Nanobody edits against a SpoIIAA-like protein

A tryptophan on a strand near the start of the chain is the landmark of this site on a SpoIIAA-like protein from Geothermobacter hydrogeniphilus. The binder is a nanobody of 126 residues, numbered sequentially along its chain. Every structure here is computed, and so is every verdict on whether an edit helps binding, harms it or leaves it alone.

Target sequence: MDLWFDEKNNIAYIVLTGTLNKDIVLEALESTINCDKYKNGMCRLWDLRNADFSELKSEDIMSIATKSCKLSSTVSEVNVAIVVKDDLDYGLSRMFQSYTNRTSQNMVFRTIEEAEQWLMEVG

Starting nanobody: QVQLQESGGGLVQAGGSLRLSCAASERISNNYAVGWFRQGPGKEREFAAAIMFLYDRTYYADSVKGRFTISRDNDKNTVYLQMNSLKPDDTAVYYCAAESLRYGTTSSIRSPSGYWGQGTQVTVSS

A model of the two together, with the target as the first chain:
């Protein structure tokens, strides 16, 4: 996991590589929002383009959505961009988006540039 | 532990060009930025240019924008600073520095606390 912060644009960047499971995703979120460099109100960008979604099932996506909502309730609601490379990973990310019941705060993109443009336009 | 070695410094006439190299002893991971800093005679060390590896994002001091170009060659573990239209005020010792952005902010790119090279002298004669 790589985690870094752009203070100028108010974005936290979370980069995950390798095989994802529910615990990895939730631990990454917890580490991000509890990091002393994370300022309340920072948008989050998840760079998952080099992550492997093959072990994630629909049940895992639903559990991630439910638990991530509980974890993030300790900080301000912000826009979250999710960046993926593949159509399957895109479909799973759209499933996550639908479970959060806050589609205007979670968006899925194919490129970092599109995600950043969106975060800067709506933030 | 990463070691950095600058090369490519020397004496050049005003208006000339020079390319500095910063070679790393091993592959630098994508969560790093590498920057060039310079210290002129009687001056404090100042930021010149940097590249963040993850997205190849570049940063320049206003004093060098349009004249200097930073780039990297991932296969050679090397970051380059192409310096064009050199002025006598560019005379300095040029240092490269590597800074991990893991759990850090982009402000540390301009004020790194990580690894530093030895420096290479650039002298621009009028």
């Amino acid at each position: 996991m790589d985690l870094w912060f752009d203070e100028k644009n108010n974005i936290a960047y979370i980069v995950l590589t390798g095989t994802l499971n529910k615990d990895i995703v939730l631990e990454a979120l917890e580490s991000t929002i509890n990091c002393d460099k994370y300022k309340n109100g920072m948008c989050r960008l998840w760079d998952l383009r080099n992550a492997d979604f093959s072990e994630l099932k629909s049940e895992d996506i639903m559990s991630i959505a439910t638990k991530s909502c509980k974890l993030s309730s300790t900080v301000s609601e912000v826009n979250v961009a999710i960046v993926v490379k593949d159509d399957l990973d895109y479909g799973l990310s759209r499933m996550f988006q639908s479970y959060t019941n806050r589609t205007s705060q979670n968006m899925v993109f194919r490129t970092i540039e599109e995600a950043e443009q969106w975060l800067m336009e709506v933030g | 532990q990463v070691q950095l070695q600058e090369s490519g410094g020397g004496l050049v006439q005003a208006g000339g060009s020079l390319r500095l190299s910063c070679a790393a002893s091993e592959r630098i991971s994508n969560n790093y930025a590498v920057g060039w800093f310079r210290q002129g005679p009687g001056k404090e060390r100042e930021f010149a240019a940097a590249i963040m590896f993850l997205y190849d994002r570049t940063y320049y001091a206003d004093s060098v924008k349009g004249r200097f170009t930073i780039s990297r060659d991932n296969d050679k573990n090397t970051v380059y600073l192409q310096m064009n239209s050199l002025k006598p005020d560019d005379t300095a010792v040029y240092y490269c520095a590597a800074e991990s952005l893991r759990y850090g902010t982009t402000s540390s790119i301009r004020s790194p606390s990580g690894y530093w090279g030895q420096g290479t002298q650039v002298t621009v004669s009028s």

That tryptophan is the target's W4. In the starting model, the nanobody's CDR3 runs alongside it, forming backbone hydrogen bonds with target L3 and F5 like an added strand of a sheet. CDR2 rests against W4 and reaches across to target Y13, D47, I112 and E116, while N31 of CDR1 hydrogen-bonds to target D2. Each trial edits the best design so far, called the template.

1. What does Y103->H do in the nanobody's CDR3? Result: the modelled interaction gets weaker. Tyrosine pairs its backbone with that of target L3 and lays its ring against the leucine, and histidine keeps both kinds of contact. The contacts alone do not explain the loss, though a smaller, more polar ring may be a poorer partner for leucine. The template keeps Y103.

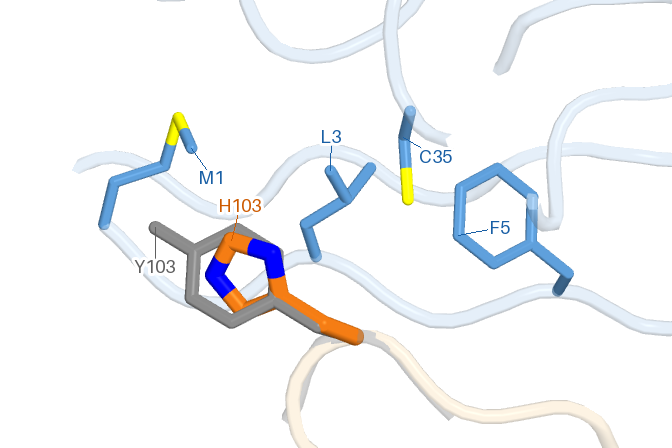
Y103->H beside target M1, L3, F5 and C35, with the old side chain in gray, the new one in orange and the target's residues in blue. The close-ups each come from a single predicted structure, whose polar contacts are dashed; only those that persist from model to model count as bonds in the text.

2. How does R102->L, one position earlier in the loop, fare? Result: the modelled interaction is essentially unchanged. Arginine hydrogen-bonds to the backbone of target M1. Leucine's side chain cannot do that, and leans against target D2 instead. The exchange appears to be even, which suggests that the positive charge is dispensable. The edit is not kept.

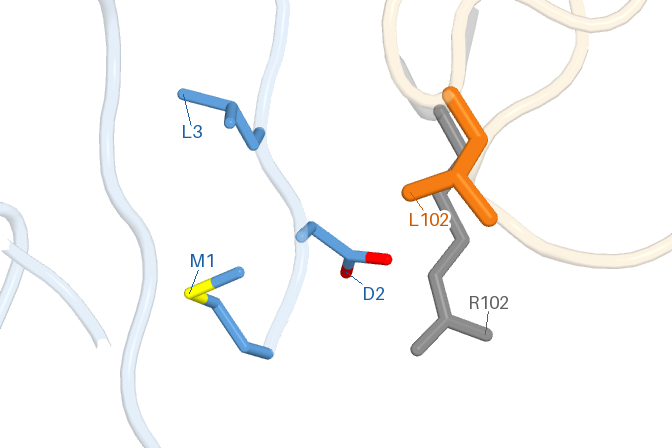
R102->L with target M1, D2 and L3.

3. What happens with Y103->K? Result: the modelled interaction becomes far weaker. The tyrosine lies against target L3, but with lysine the complex has no reliable predicted arrangement, so there are no new contacts to read. A flexible, charged chain is plausibly a poor substitute for a flat ring on this nonpolar patch. The template stands.

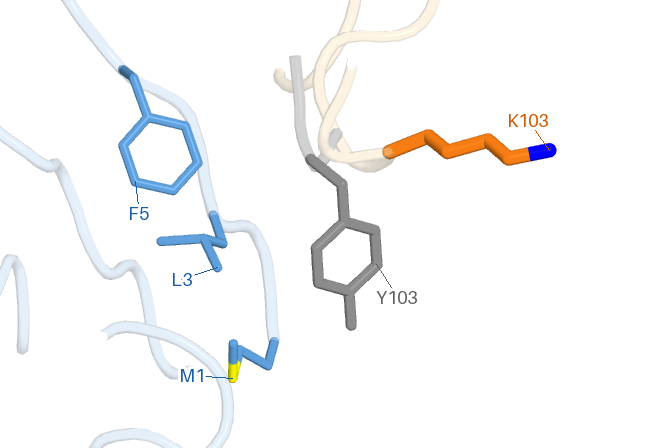
Y103->K, with the variant laid onto the earlier design's pose, near target M1, L3 and F5.

4. What comes of making E99->D and T106->V together in CDR3? Result: the pair weakens the modelled interaction. Neither acid at binder position 99 makes lasting contact with the target. Valine, like threonine, touches target W4 and D6 and pairs with the backbone of F5. Both V106 and the binder's S107 also gain backbone hydrogen bonding to target E7. These contacts give no reason for a loss, and the trial cannot say which edit is responsible. Both are dropped.

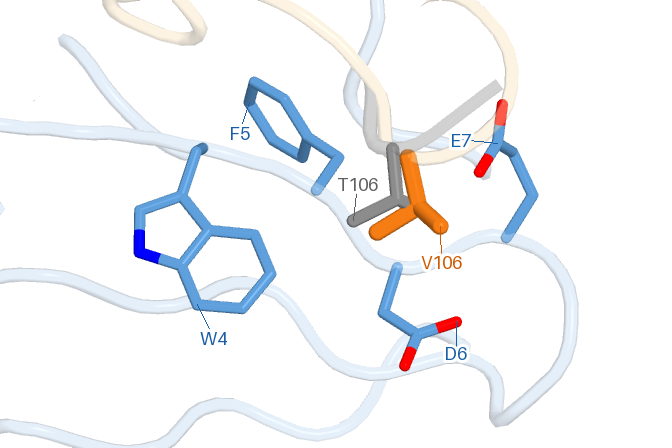
T106->V with target W4, F5, D6 and E7.

5. How does the nanobody respond to Y103->I with G104->K? Result: a much weaker modelled interaction. In the template these neighbours bond to the backbones of target L3 and F5, while the variant cannot be placed on the target with confidence. Loss of the ring at 103 is a reasonable suspect, given trial 3, but the lysine's share is unknown. Neither edit is carried forward.

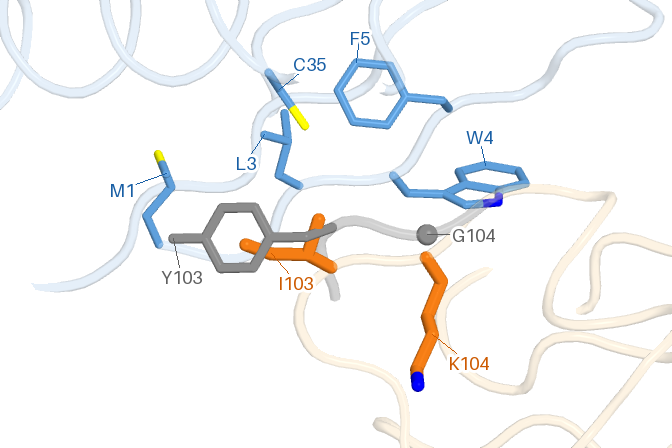
Y103->I and G104->K near target M1, L3, W4, F5 and C35.

6. What is the effect of L101->G with Y103->W? Result: the modelled interaction weakens sharply. Binder L101 only grazes target L3 and W4, whereas Y103 sits against L3. After the edits, no dependable binding geometry emerges. Glycine may loosen the loop, tryptophan may be too large, or both may contribute. The starting design remains the template.

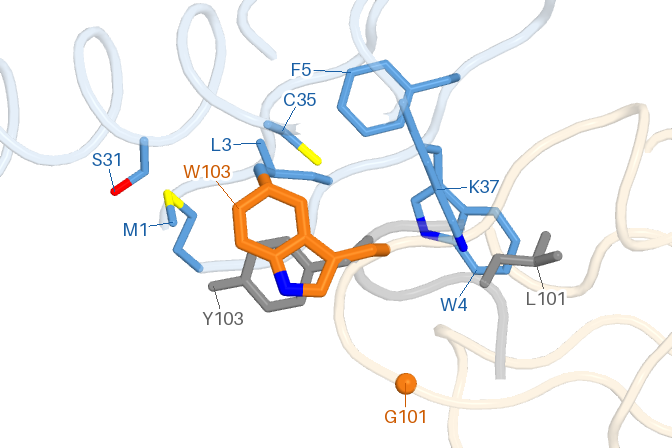
L101->G and Y103->W near target L3, W4, F5, C35 and K37.

7. Where do R102->Q and G104->R leave the design? Result: the modelled interaction gets stronger. Glutamine retains the hydrogen bond to the backbone of target M1 and reaches the backbone of L3 as well, a natural role for an amide that can both donate and accept. Arginine keeps glycine's backbone pairing with target F5, so position 104 has room for a long side chain. Nearby, binder Y103 now touches target C35, and binder T105 hydrogen-bonds to target E7. The gain belongs to the pair, and both edits enter the template.

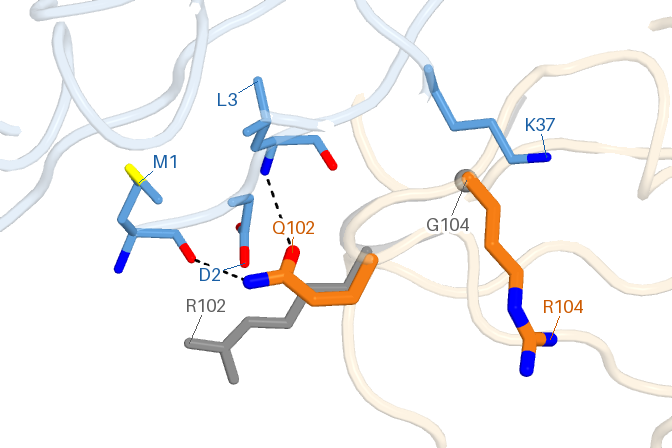
R102->Q and G104->R with target M1, D2, L3 and K37.

8. What about T105->N with T106->V, further along CDR3? Result: together they strengthen the modelled interaction. Asparagine preserves threonine's hydrogen bond and contact with target E7 but no longer touches K37. Valine keeps the pairing with target F5 and the contact with D6, and adds contact with W4 that this template lacks. Binder Y103 slips away from target C35. Valine suits both a strand and an aromatic neighbour, yet it is also part of the weaker variant in trial 4, so its value may depend on the accompanying edits. Both changes are kept.

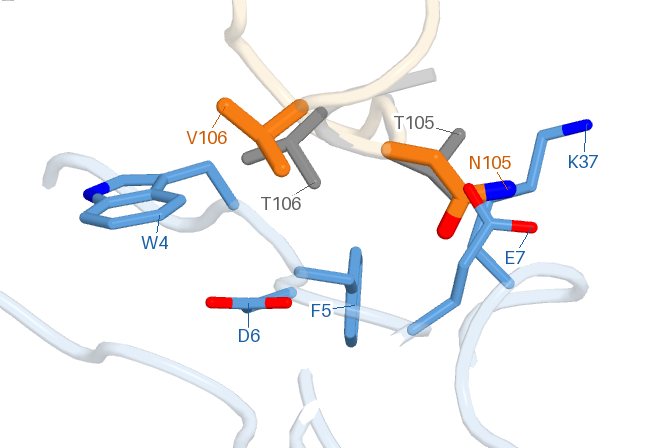
T105->N and T106->V with target W4, F5, D6, E7 and K37.

9. In CDR2, what does M52->I do? Result: the modelled interaction is weaker. Methionine rests on target W4, while isoleucine has no consistent contact with the target. Binder Y55 picks up contact with target D47, evidently without making up the difference. Both residues at 52 are nonpolar, so the likely lesson concerns shape: the long, flexible chain reaches the tryptophan and the shorter, branched one does not. M52 stays.

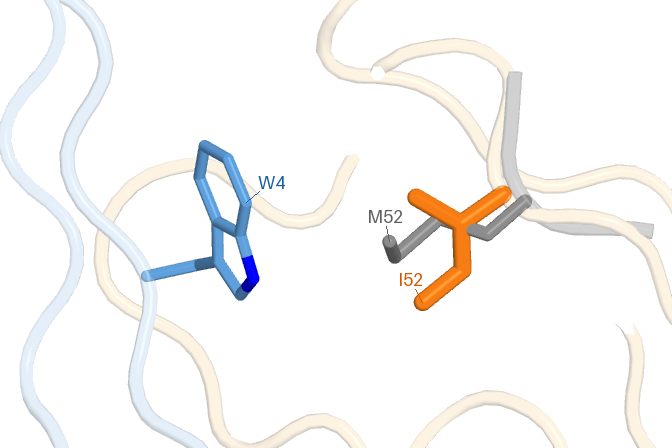
M52->I beside target W4.

10. How do L101->W and Y103->F fare as a pair? Result: the modelled interaction gets far weaker. The leucine's light touch on target L3 and W4 and the tyrosine's hold on L3 give way to a complex with no trustworthy predicted structure. Tryptophan adds considerable bulk, while phenylalanine removes only a hydroxyl. That makes position 101 the likelier cause, though this trial cannot separate the two. The template is unchanged.

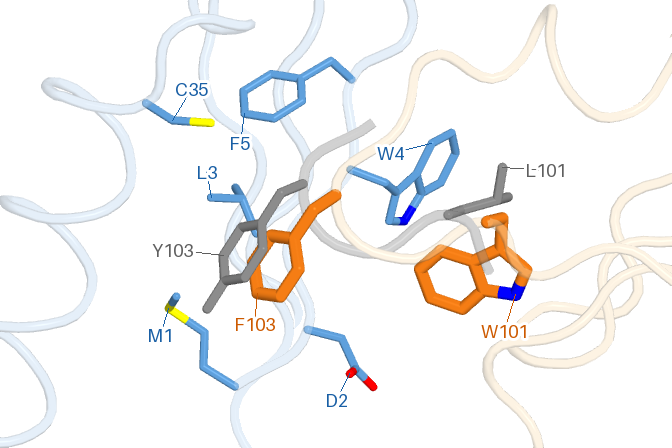
L101->W and Y103->F near target D2, L3, W4, F5 and C35.

11. What follows from L54->H in CDR2? Result: a stronger modelled interaction. Leucine touches only target W4. Histidine keeps that contact, extends to target V15 and hydrogen-bonds to target D2. A ring with polar atoms seems well matched to a spot where an acid borders nonpolar side chains. Elsewhere, binder Y55 settles against target D47 and binder Y103 returns to C35, while D2 loses its hydrogen bond from binder N31 and its contact with binder Q102. H54 joins the template.

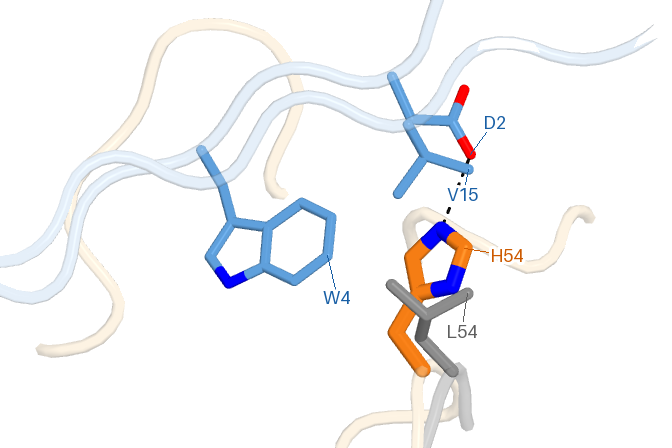
L54->H with target D2, W4 and V15.

12. What does Y103->F do on its own? Result: the modelled interaction holds about steady. Phenylalanine reproduces tyrosine's backbone pairing with target L3 and its contacts with L3 and C35. The ring therefore appears to matter more than the hydroxyl. This also points toward L101->W as the trouble in trial 10, although the template has changed since then. Y103 is retained.

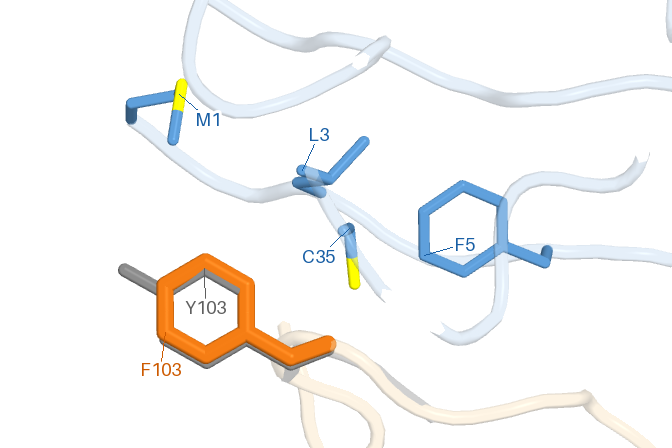
Y103->F with target M1, L3, F5 and C35.

13. What is the outcome of L101->I with V106->S? Result: the modelled interaction weakens. Isoleucine makes firmer contact with target W4 than leucine does. Serine keeps the backbone pairing with target F5 but gives up valine's contact with D6. Binder Q102 regains contact with target D2 and binder N105 recovers a hydrogen bond to E7, while binder Y103 leaves C35. The smaller, unbranched serine may support the strand less well, but the isoleucine could equally be unsettling the loop. Neither edit is adopted.

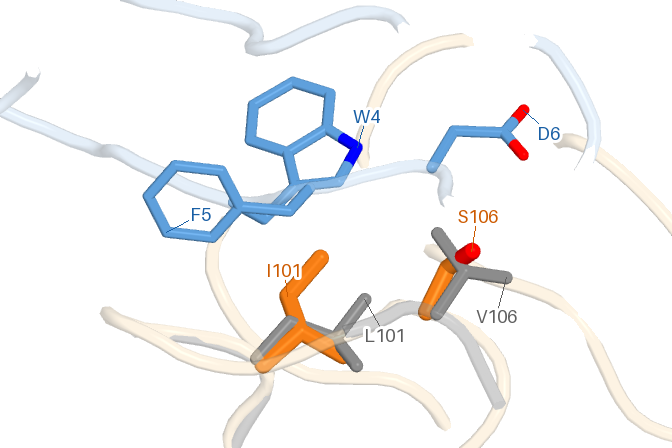
L101->I and V106->S with target W4, F5 and D6.

14. How does the design respond to Y55->M with R57->K in CDR2? Result: the modelled interaction gets weaker. Methionine touches the same target residues as tyrosine, namely W4, Y13, D47 and I112, but lacks the hydroxyl that hydrogen-bonds to D47. Lysine preserves arginine's salt bridge with target E116, and binder Q102 gains contact with target D2. The missing bond to D47 is the most visible explanation, though a cost from the lysine cannot be excluded. The template keeps Y55 and R57.

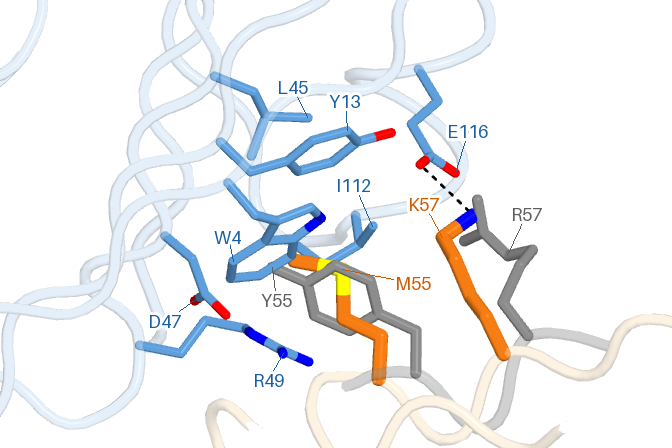
Y55->M and R57->K with target W4, Y13, D47, I112 and E116.

15. What does H54->Y do? Result: the modelled interaction stays much the same. Like histidine, tyrosine hydrogen-bonds to target D2 and lies against W4 and V15. It also presses against D2, and binder N31 recovers its hydrogen bond to that aspartate, with no clear net benefit. Either ring with a hydrogen-bond donor seems to serve here. H54 stays.

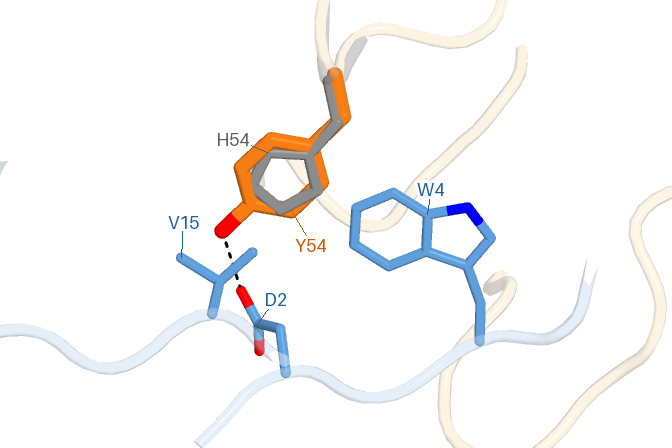
H54->Y with target D2, W4 and V15.

The best design overall is the template from trial 11, carrying L54->H, R102->Q, G104->R, T105->N and T106->V. Its modelled interaction is far stronger than that of the starting nanobody, and its interface is predicted with confidence.

Final nanobody: QVQLQESGGGLVQAGGSLRLSCAASERISNNYAVGWFRQGPGKEREFAAAIMFHYDRTYYADSVKGRFTISRDNDKNTVYLQMNSLKPDDTAVYYCAAESLQYRNVSSIRSPSGYWGQGTQVTVSS

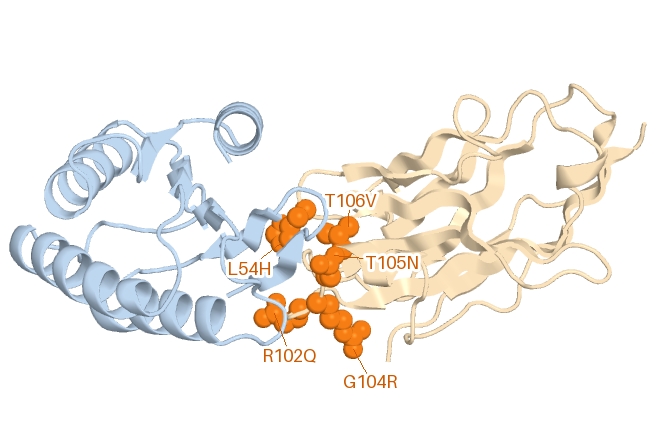
The whole final complex, with the target in pale blue, the nanobody in pale orange and the side chains that differ from the start as orange spheres.

What does this target want from a binder? The predictions favor a CDR3 that pairs with the backbone of target L3 and F5 through binder positions 103, 104 and 106. Position 103 does best with tyrosine or phenylalanine against target L3 and C35. Glutamine at 102 with arginine at 104 is favored as a pair, as is asparagine at 105 with valine at 106.

In CDR2, the predictions favor a flexible methionine at 52 to reach target W4, and a hydrogen-bonding ring at 54, histidine or tyrosine, to span target D2, W4 and V15. They also favor keeping tyrosine at 55, which lies among target W4, Y13 and I112 and bonds to D47, together with arginine at 57 opposite target E116.

The clearest things to avoid are lysine or histidine at 103 and isoleucine at 52. Binder L101 is also best left alone: it makes little contact, yet every variant that replaces it has a weaker modelled interaction, though always with a second edit present.